# Mutational analysis of a minibinder against a cupin domain

The target was a bacterial cupin domain-containing protein.

Target sequence: MWGPCPPFLPKGCGISVLHGDPAQNNADIFLKVPANSILPRHWHTSAERMVLVSGELHVTYDGHRTAVLKPGTYAYGPAKLPHKAECKKGGPCILFIAFESPVDAVPSEGAPKK

Starting binder sequence: MSEKLSAKEGAEKFIKGLIFAIGSKSEKDEVIVYSSEEVEKYAESLVENMSEEQKNILLKALDKVYELFKDYEEVKEFIKKNLSKLKRKFIGLL

Predicted complex (target, then binder):
């Protein structure tokens, strides 16, 4: 069963909690976004350990070259590092994501303010 | 992939990716990307060292495949048909 995503993420986005409580540490989730979706630049309080399950996702962390995630590719994103992504054509992207701190996503079309 | 994976290939990449993500430790302030081939290589050693909680997370993921991948029937059916074999291969207890 797919629940809602934060509103800044594309229509058709879904989140499913596999383990834990997203309001607490160490929750595990699946994320689904449609093919051809753009995930705008955002950051998480938590680091994320993620693997692409289906689709092809191109992820660009600030200061890094674009990473190409294909099924089985693992990516680690540090806490609070802004990144953007694009789910390519050919099918929805499905990711497993292990979070360490409570789950959040903060949009940042520029540098985070504060 | 420009074409779709076979049901077996898709299922195994899914499971090995989960093992690695569940069993790996956080890195500090570095972005890390491992290819599926690198993940496959590391996942086998990680499964032997997974805690009971980590194994339970993997088991939950395998049991939930029908709910999560309704648009990927071939992968779902392969996991469903081979659930005991996959648990034995990757978890070592079943």
């Amino acid at each position: 069963m797919w629940g809602p995503c934060p509103p800044f993420l594309p229509k058709g986005c879904g989140i499913s909690v596999l383990h834990g409580d997203p309001a607490q540490n160490n929750a595990d989730i699946f994320l689904k976004v449609p093919a051809n979706s753009i995930l705008p630049r955002h950051w998480h309080t938590s680091a994320e350990r993620m693997v692409l399950v289906s689709g092809e996702l191109h992820v660009t962390y600030d200061g890094h070259r674009t990473a190409v995630l294909k099924p089985g590719t693992y990516a680690y994103g540090p806490a609070k590092l802004p990144h953007k992504a694009e789910c390519k054509k050919g099918g929805p992207c499905i990711l497993f994501i292990a979070f360490e701190s409570p789950v959040d996503a903060v949009p940042s079309e520029g540098a985070p303010k504060k | 992939m420009s074409e779709k994976l076979s049901a077996k290939e898709g299922a195994e990449k899914f499971i090995k990716g989960l093992i690695f993500a569940i069993g790996s430790k956080s890195e500090k302030d570095e972005v890390i990307v491992y290819s599926s081939e690198e993940v496959e290589k590391y996942a086998e050693s990680l499964v032997e060292n997974m805690s009971e909680e980590q194994k339970n997370i993997l088991l939950k993921a395998l049991d939930k495949v029908y709910e999560l991948f309704k648009d990927y029937e071939e992968v779902k059916e392969f996991i469903k048909k081979n659930l005991s074999k996959l648990k034995r291969k990757f978890i070592g207890l079943l």

All structures and binding outcomes described here were computed, and none was measured experimentally.

## Candidate 1

The starting design, the first template, received p.Lys13Arg in helix 1 and p.Tyr34Met in its strand. Lys13 rested against target Pro71, while Tyr34 met target Tyr74 through both packing and a backbone-to-backbone hydrogen bond.

The pair was predicted to weaken binding. Arg13 only grazed Pro71, whereas Met34 kept both interactions. The looser proline contact may have mattered, or flexible methionine may have been a poor substitute for an aromatic ring.

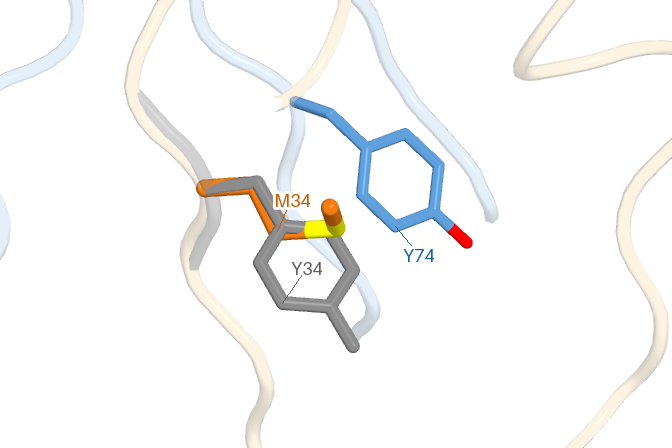
Binder mutation p.Tyr34Met beside target Tyr74, with the old side chain gray, the new one orange and the target blue. Dashes in these pictures mark polar contacts in a single prediction; the text follows the consensus of the predictions, so the two can differ.

## Candidate 2

This candidate combined p.Glu27Ile in a loop with p.Ile57Met in helix 3. Glu27 lay against target Tyr76 and made a backbone hydrogen bond to it; Ile57 touched target His19.

The mutations were predicted to destabilize the complex. Met57 still reached His19, but Ile27 left Tyr76 for target Glu100, and binder Ile22 lost target Phe96. Releasing the loop from Tyr76 was a plausible cause.

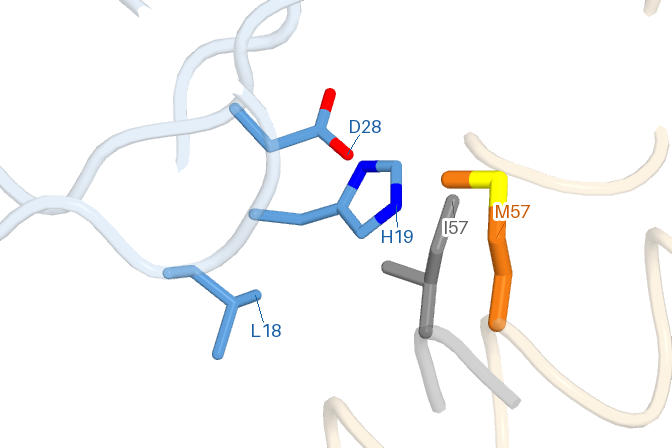
Mutation p.Ile57Met with target Leu18, His19 and Asp28.

## Candidate 3

Mutation p.Val31Ile enlarged a loop residue nestled among target Tyr61, His64 and Pro78, while p.Ile57Asn made the neighbor of target His19 polar.

Binding was predicted to weaken. Ile31 exchanged Pro78 for target Leu81, and Asn57 had no lasting contact. Binder Ile22 lost target Phe96, although other hydrophobic contacts appeared. These gains apparently did not repay the lost packing.

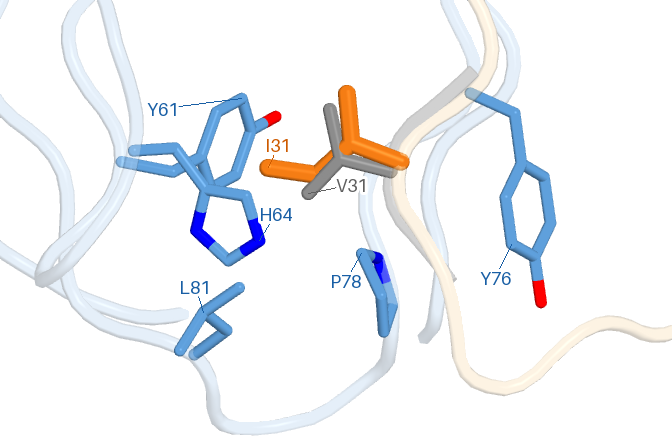
Mutation p.Val31Ile among target Tyr61, His64, Tyr76, Pro78 and Leu81.

## Candidate 4

Next came p.Leu18Phe in helix 1 and p.Val39Met in helix 2. Binder Leu18 touched target Phe30 and Phe96, and Val39 touched target Tyr74.

Together they were predicted to weaken binding. Met39 retained Tyr74, but Phe18 kept only Phe96. Binder Ser36 lost target Gly72, while Ser26 gained a backbone hydrogen bond to target Arg49. A rigid ring may have fitted the two target phenylalanines less well than leucine.

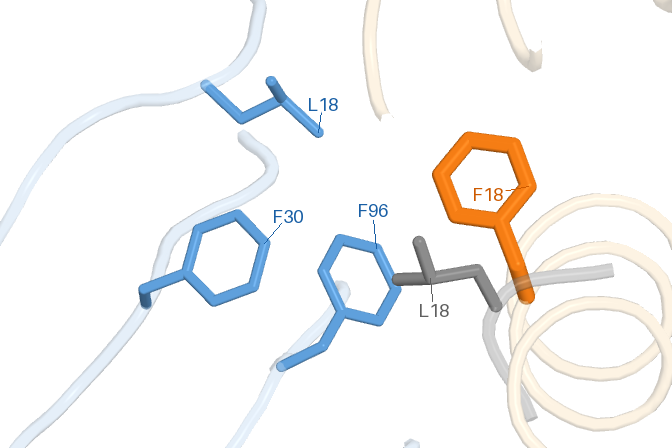
Binder mutation p.Leu18Phe with target Leu18, Phe30 and Phe96.

## Candidate 5

Mutation p.Tyr34Phe removed the hydroxyl from the strand residue paired with target Tyr74. It came with p.Glu67Ser in helix 3, where glutamate brushed target Met1 and Trp2.

The prediction was a destabilized complex. Phe34 preserved the packing and backbone bond, and Ser67 lost its hold on the target. These small differences did not clearly explain the result.

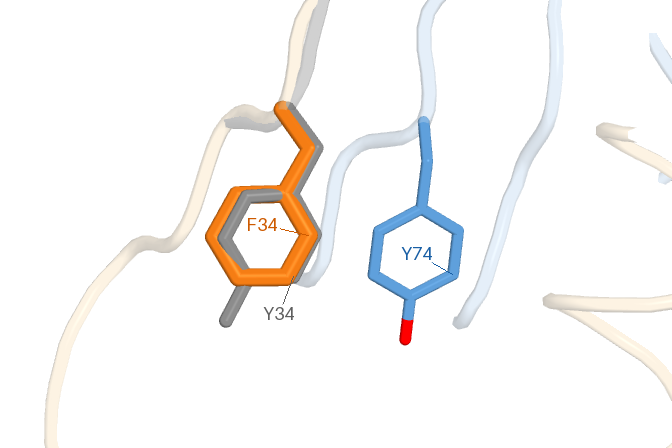
Mutation p.Tyr34Phe next to target Tyr74.

## Candidate 6

The strand received p.Ile32Arg, and helix 3 received p.Ala61Val. Ile32 leaned on target Tyr76 and paired with its backbone; Ala61 touched target Leu18.

Predicted binding was essentially unchanged, and the template was kept. Arg32 retained only the backbone bond, while Val61 added target Phe96. Binder Phe69 traded target Val53 for Phe30. Gains and losses may have cancelled.

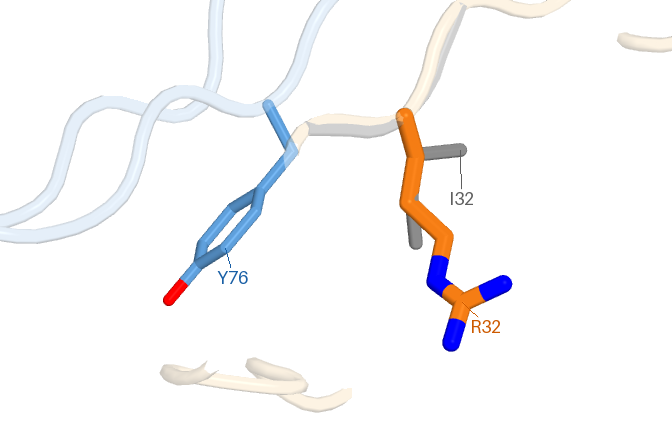
Mutation p.Ile32Arg beside target Tyr76.

## Candidate 7

Mutation p.Ser26Pro replaced a loop serine that touched target Tyr76 and hydrogen-bonded to target Glu100. Its partner, p.Lys55Arg, altered a helix 3 residue with no persistent target contact.

This pair was predicted to strengthen binding and became the template. Pro26 gave up the hydrogen bond but lay against target Arg49, Tyr74 and Tyr76, and binder Lys60 gained target Leu18. Arg55 stayed off the interface. Proline may have stiffened the loop while offering a nonpolar surface to the tyrosines, although neither mutation was tested alone.

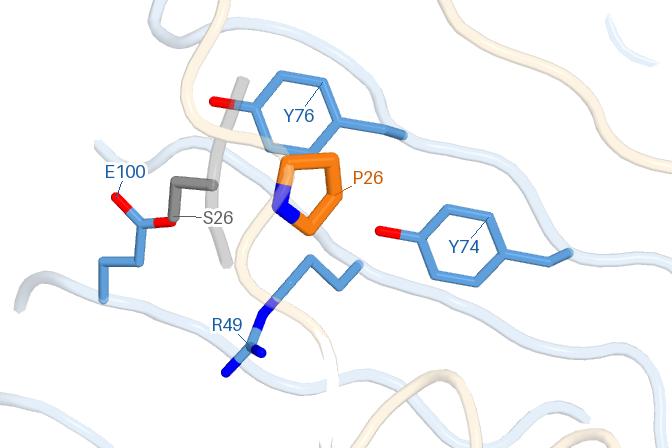
Mutation p.Ser26Pro among target Arg49, Tyr74, Tyr76 and Glu100.

## Candidate 8

Helix 1 of the new template received p.Phe14Trp and p.Ile22Ala. Phe14 contacted target Val53, and Ile22 contacted target Phe96.

The changes were predicted to destabilize the complex severely. Trp14 kept Val53, but Ala22 no longer reached the target. Binder Leu18 lost target Val51, and binder Lys60 lost target Leu18. Alanine probably left a gap, and the bulky indole may have disturbed neighboring packing.

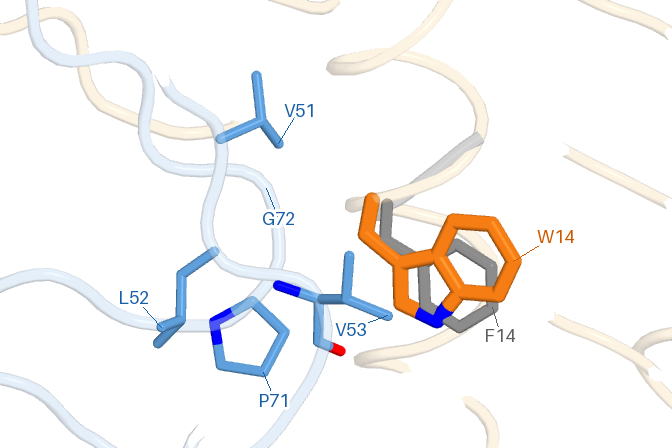
Mutation p.Phe14Trp with target Val51, Leu52, Val53, Pro71 and Gly72.

## Candidate 9

Two polar residues became hydrophobic through p.Glu30Leu and p.Ser36Val. Loop residue Glu30 skimmed target Tyr76 and Pro78, while Ser36 in helix 2 sat against target Gly72.

Binding was predicted to weaken sharply. Both positions kept their contacts; binder Val65 lost target Phe30, and binder Ser24 gained a hydrogen bond to target Tyr74. The contacts did not explain so large an effect, though branched valine may suit a helical site against the target backbone poorly.

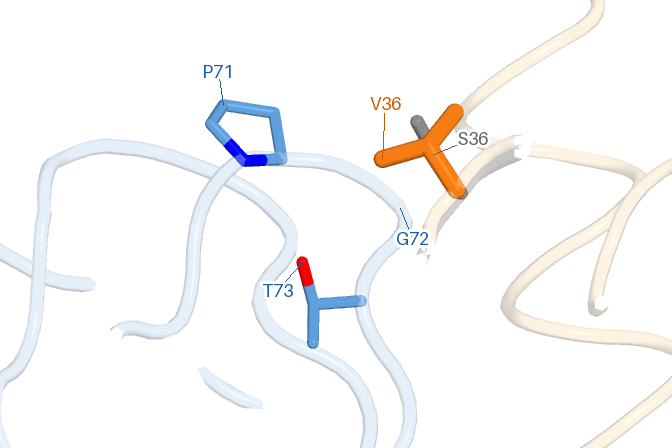
Mutation p.Ser36Val beside target Pro71, Gly72 and Thr73.

## Candidate 10

Here p.Lys13Arg was paired with p.Phe69Lys in helix 3. Lys13 lightly touched target Pro71 and Gly72, and Phe69 rested on target Val53.

Predicted stability stayed about level, leaving the template in place. Arg13 remained peripheral, Lys69 hydrogen-bonded to target Ser54, and binder Glu53 gained target His19. The new polar bond may have offset the lost aromatic packing.

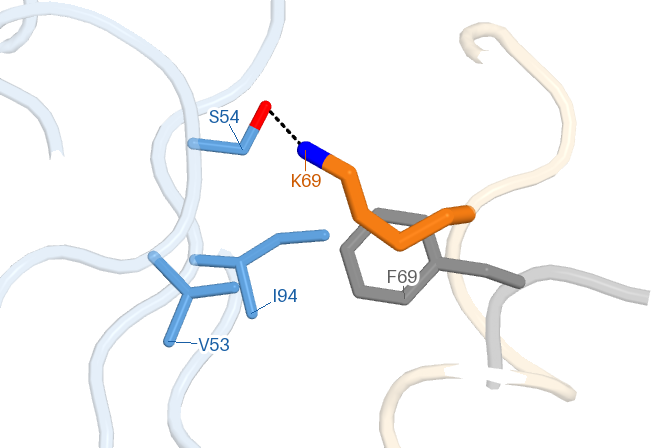
Mutation p.Phe69Lys with target Val53, Ser54 and Ile94.

## Candidate 11

Mutations p.Lys13Met and p.Glu30Asp altered the interface rim, where Lys13 grazed target Pro71 and Gly72, and Glu30 grazed target Tyr76 and Pro78.

They were predicted to weaken binding. Met13 kept its faint contacts, Asp30 hydrogen-bonded to target His64, and binder Lys60 lost target Leu18. The cause was uncertain, but an exposed hydrogen bond competes with water and may have added little.

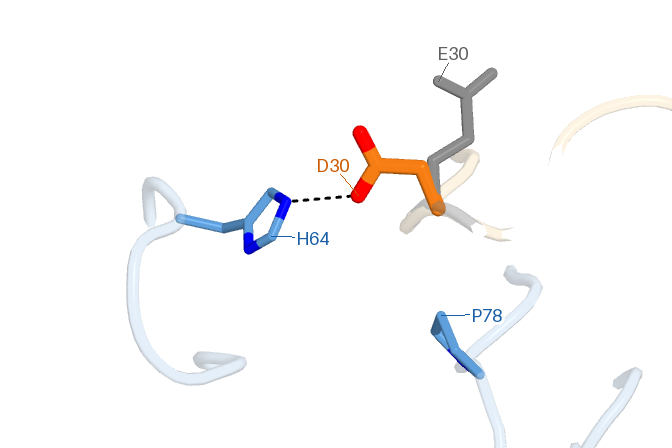
Mutation p.Glu30Asp near target His64 and Pro78.

## Candidate 12

Both p.Val65Leu and p.Leu68Ile lay in helix 3, where Val65 contacted target Phe30 and Leu68 contacted target Trp2.

The combination was predicted to stabilize the complex and was carried forward as the template. Leu65 spanned target Phe30 and Val53, while Ile68 stayed on Trp2. Leucine's longer reach probably filled this hydrophobic patch more completely, though Ile68 may also have contributed.

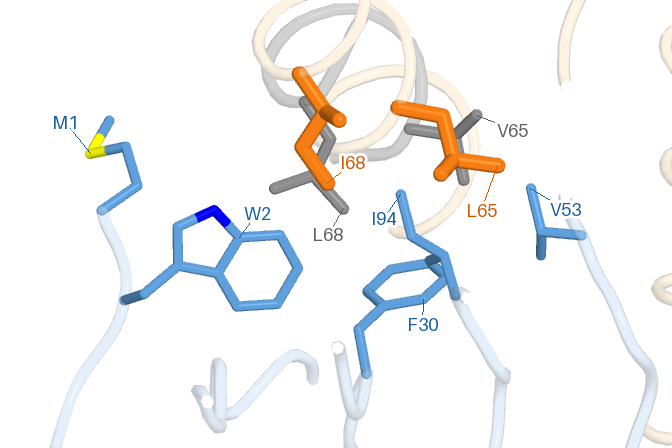
Mutations p.Val65Leu and p.Leu68Ile with target Met1, Trp2, Phe30, Val53 and Ile94.

## Candidate 13

Mutations p.Val31Pro and p.Ile32Val changed the junction of loop and strand. Val31 touched target Tyr61, His64 and Pro78; Ile32 had packing and backbone contacts with target Tyr76.

Weaker binding was predicted. Pro31 kept its neighbors and added target Leu81, whereas Val32 retained only the backbone bond. Either the lost packing or proline's restricted backbone could have been responsible.

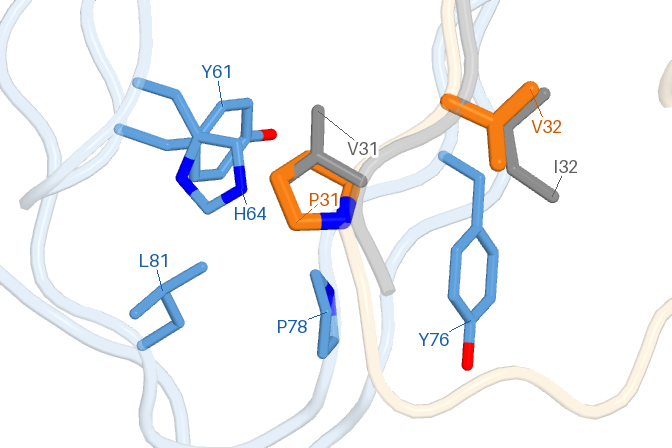
Mutations p.Val31Pro and p.Ile32Val with target Tyr61, His64, Tyr76, Pro78 and Leu81.

## Candidate 14

Mutation p.Val31Pro, facing target Tyr61, His64 and Pro78, now accompanied p.Gln54Arg at a helix 3 position without lasting target contact.

This pair was predicted to destabilize the complex greatly. Pro31 again added target Leu81, and Arg54 remained unengaged. Despite gains elsewhere, binder Ala21 lost its backbone hydrogen bond to target Arg49, and binder Lys64 lost target Ser16 and Phe30. Recurrence cast suspicion on Pro31, without excluding an indirect effect of Arg54.

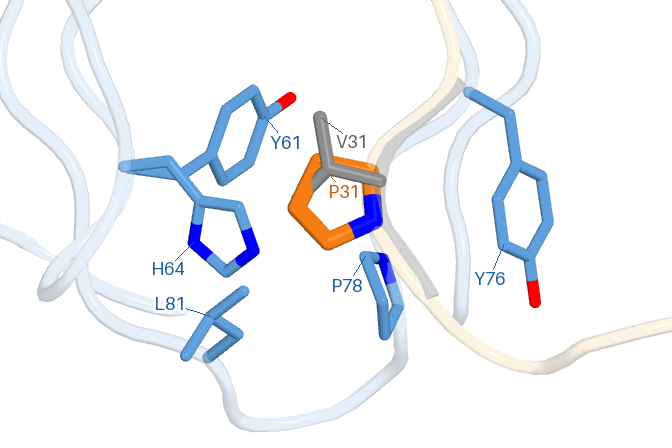
Mutation p.Val31Pro among target Tyr61, His64, Tyr76, Pro78 and Leu81.

## Candidate 15

Mutation p.Asp29Glu lengthened a loop residue that brushed target Pro78, and p.Ile32Val shortened the strand residue lying on target Tyr76.

Predicted binding hardly moved, and neither mutation was retained. Glu29 remained marginal, and Val32 again kept the backbone bond without the packing. That packing therefore seemed dispensable, pointing toward proline as the liability in candidate 13.

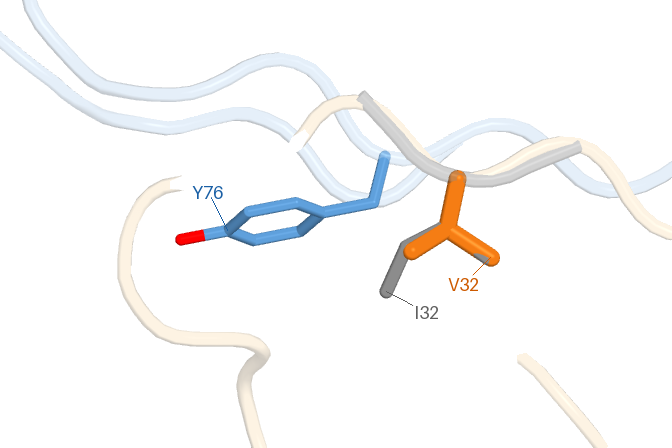
Mutation p.Ile32Val next to target Tyr76.

## Candidate 16

Helix 1 received p.Ser6Thr and p.Ala21Trp. Ser6 lay outside the interface, whereas Ala21 fitted against target Tyr74 and Phe96 and made a backbone hydrogen bond to target Arg49.

Binding was predicted to weaken greatly. Thr6 stayed clear, while Trp21 touched target Asp28, Arg49, Tyr74, Phe96 and Ala98. However, binder residues 21 and 24 both lost backbone bonds to Arg49, and Ile22 and Val33 lost target Phe96 and Ala67, respectively. The indole probably wedged apart a closely fitted region.

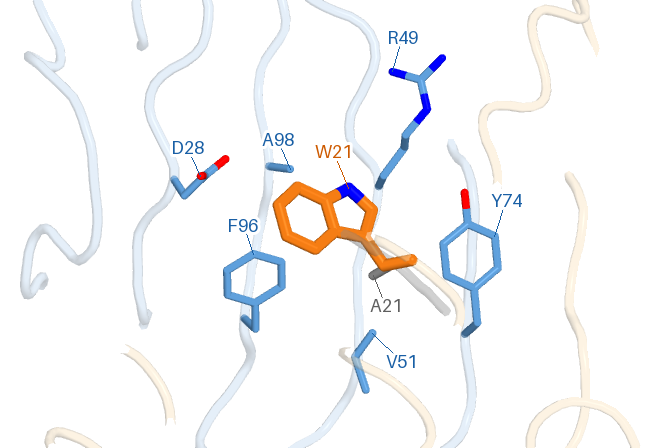
Mutation p.Ala21Trp among target Asp28, Arg49, Val51, Tyr74, Phe96 and Ala98.

## Candidate 17

This candidate joined p.Phe20Asn in helix 1 with p.Ile57Leu in helix 3. Phe20 lay against target Tyr74, and Ile57 against target His19.

A large destabilization was predicted. Leu57 kept His19, but Asn20 scarcely reached Tyr74. Although new contacts formed elsewhere, binder Ile22 and Ile32 lost their packing with target Phe96 and Tyr76, respectively. Replacing an aromatic ring with a small amide was the likelier cause.

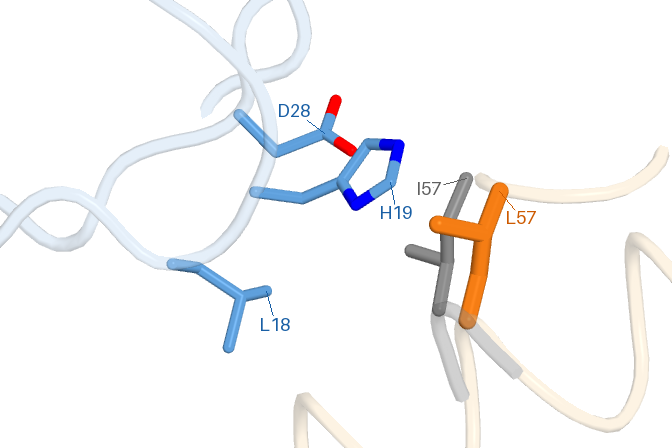
Mutation p.Ile57Leu with target Leu18, His19 and Asp28.

## Candidate 18

Mutations p.Met1Phe and p.Ala7Tyr placed aromatic residues at the binder's N terminus and in helix 1. Neither original residue engaged the target consistently.

The pair was predicted to leave binding much as it was, and the template stood. Neither ring found a target partner, which probably explained the indifference.

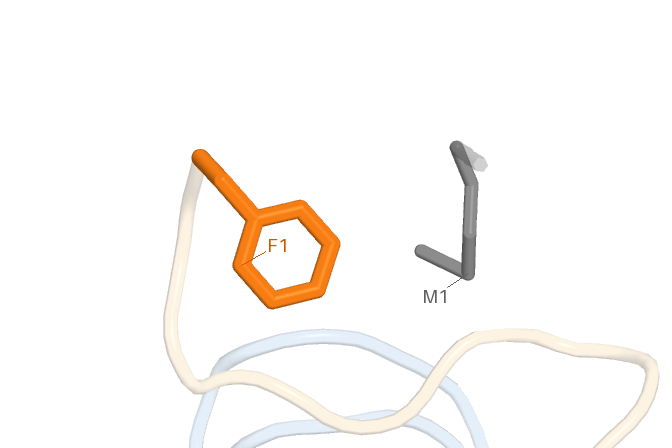
Mutation p.Met1Phe, with the old binder superposed on the new pose and no target residue near enough to draw.

## Candidate 19

Loop mutation p.Asp29Glu was combined with p.Glu53Gln in helix 3. Asp29 and Glu53 made only glancing contact with target Pro78 and His19, respectively.

No appreciable change in stability was predicted, so the template was retained. Both contacts stayed faint, suggesting that these conservative changes at the rim mattered little.

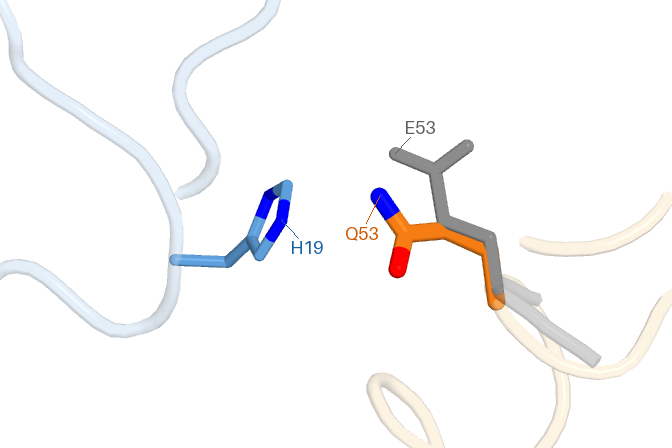
Mutation p.Glu53Gln near target His19.

## The final design and the target's preferences

Candidate 12 was the best design overall. It carried p.Ser26Pro, p.Lys55Arg, p.Val65Leu and p.Leu68Ile, which together were predicted to strengthen binding greatly over the starting design.

Final binder sequence: MSEKLSAKEGAEKFIKGLIFAIGSKPEKDEVIVYSSEEVEKYAESLVENMSEEQRNILLKALDKLYEIFKDYEEVKEFIKKNLSKLKRKFIGLL

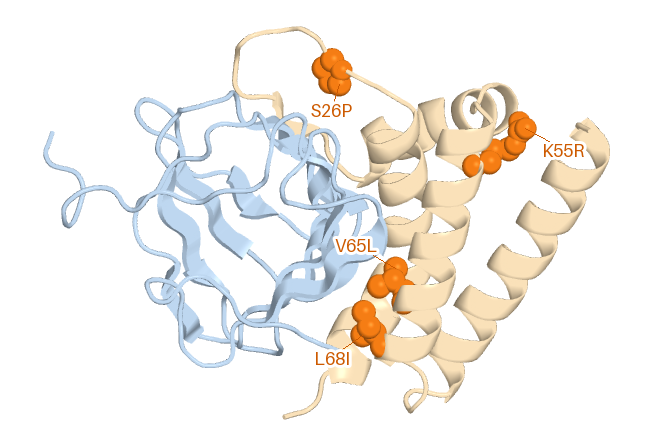
The final complex, with the target pale blue, the binder pale orange and side chains differing from the start as orange spheres.

The predictions favored closely fitted hydrophobic side chains over target Phe30, Val53 and Phe96, supplied by binder Phe14, Leu18, Ile22 and Leu65. Binder Ile57 and Ile68 extended this surface to target His19 and Trp2. Around target Arg49 and Tyr74, the favored binder had an aromatic residue at 20, a small one at 21 and proline at 26.

Binder residues 32 and 34 paired with the backbones of target Tyr76 and Tyr74. Position 32 appeared tolerant of different side chains, whereas the predictions favored keeping Tyr34, with valine at 31 against target Tyr61, His64 and Pro78, and small Ser36 against target Gly72.

Because mutations came in pairs, these individual preferences remained inferences. The predictions argued against added bulk at binder positions 14, 18 and 21, smaller residues at 20 and 22, and proline at 31. They favored modest gains in packing that left the backbone hydrogen bonds intact.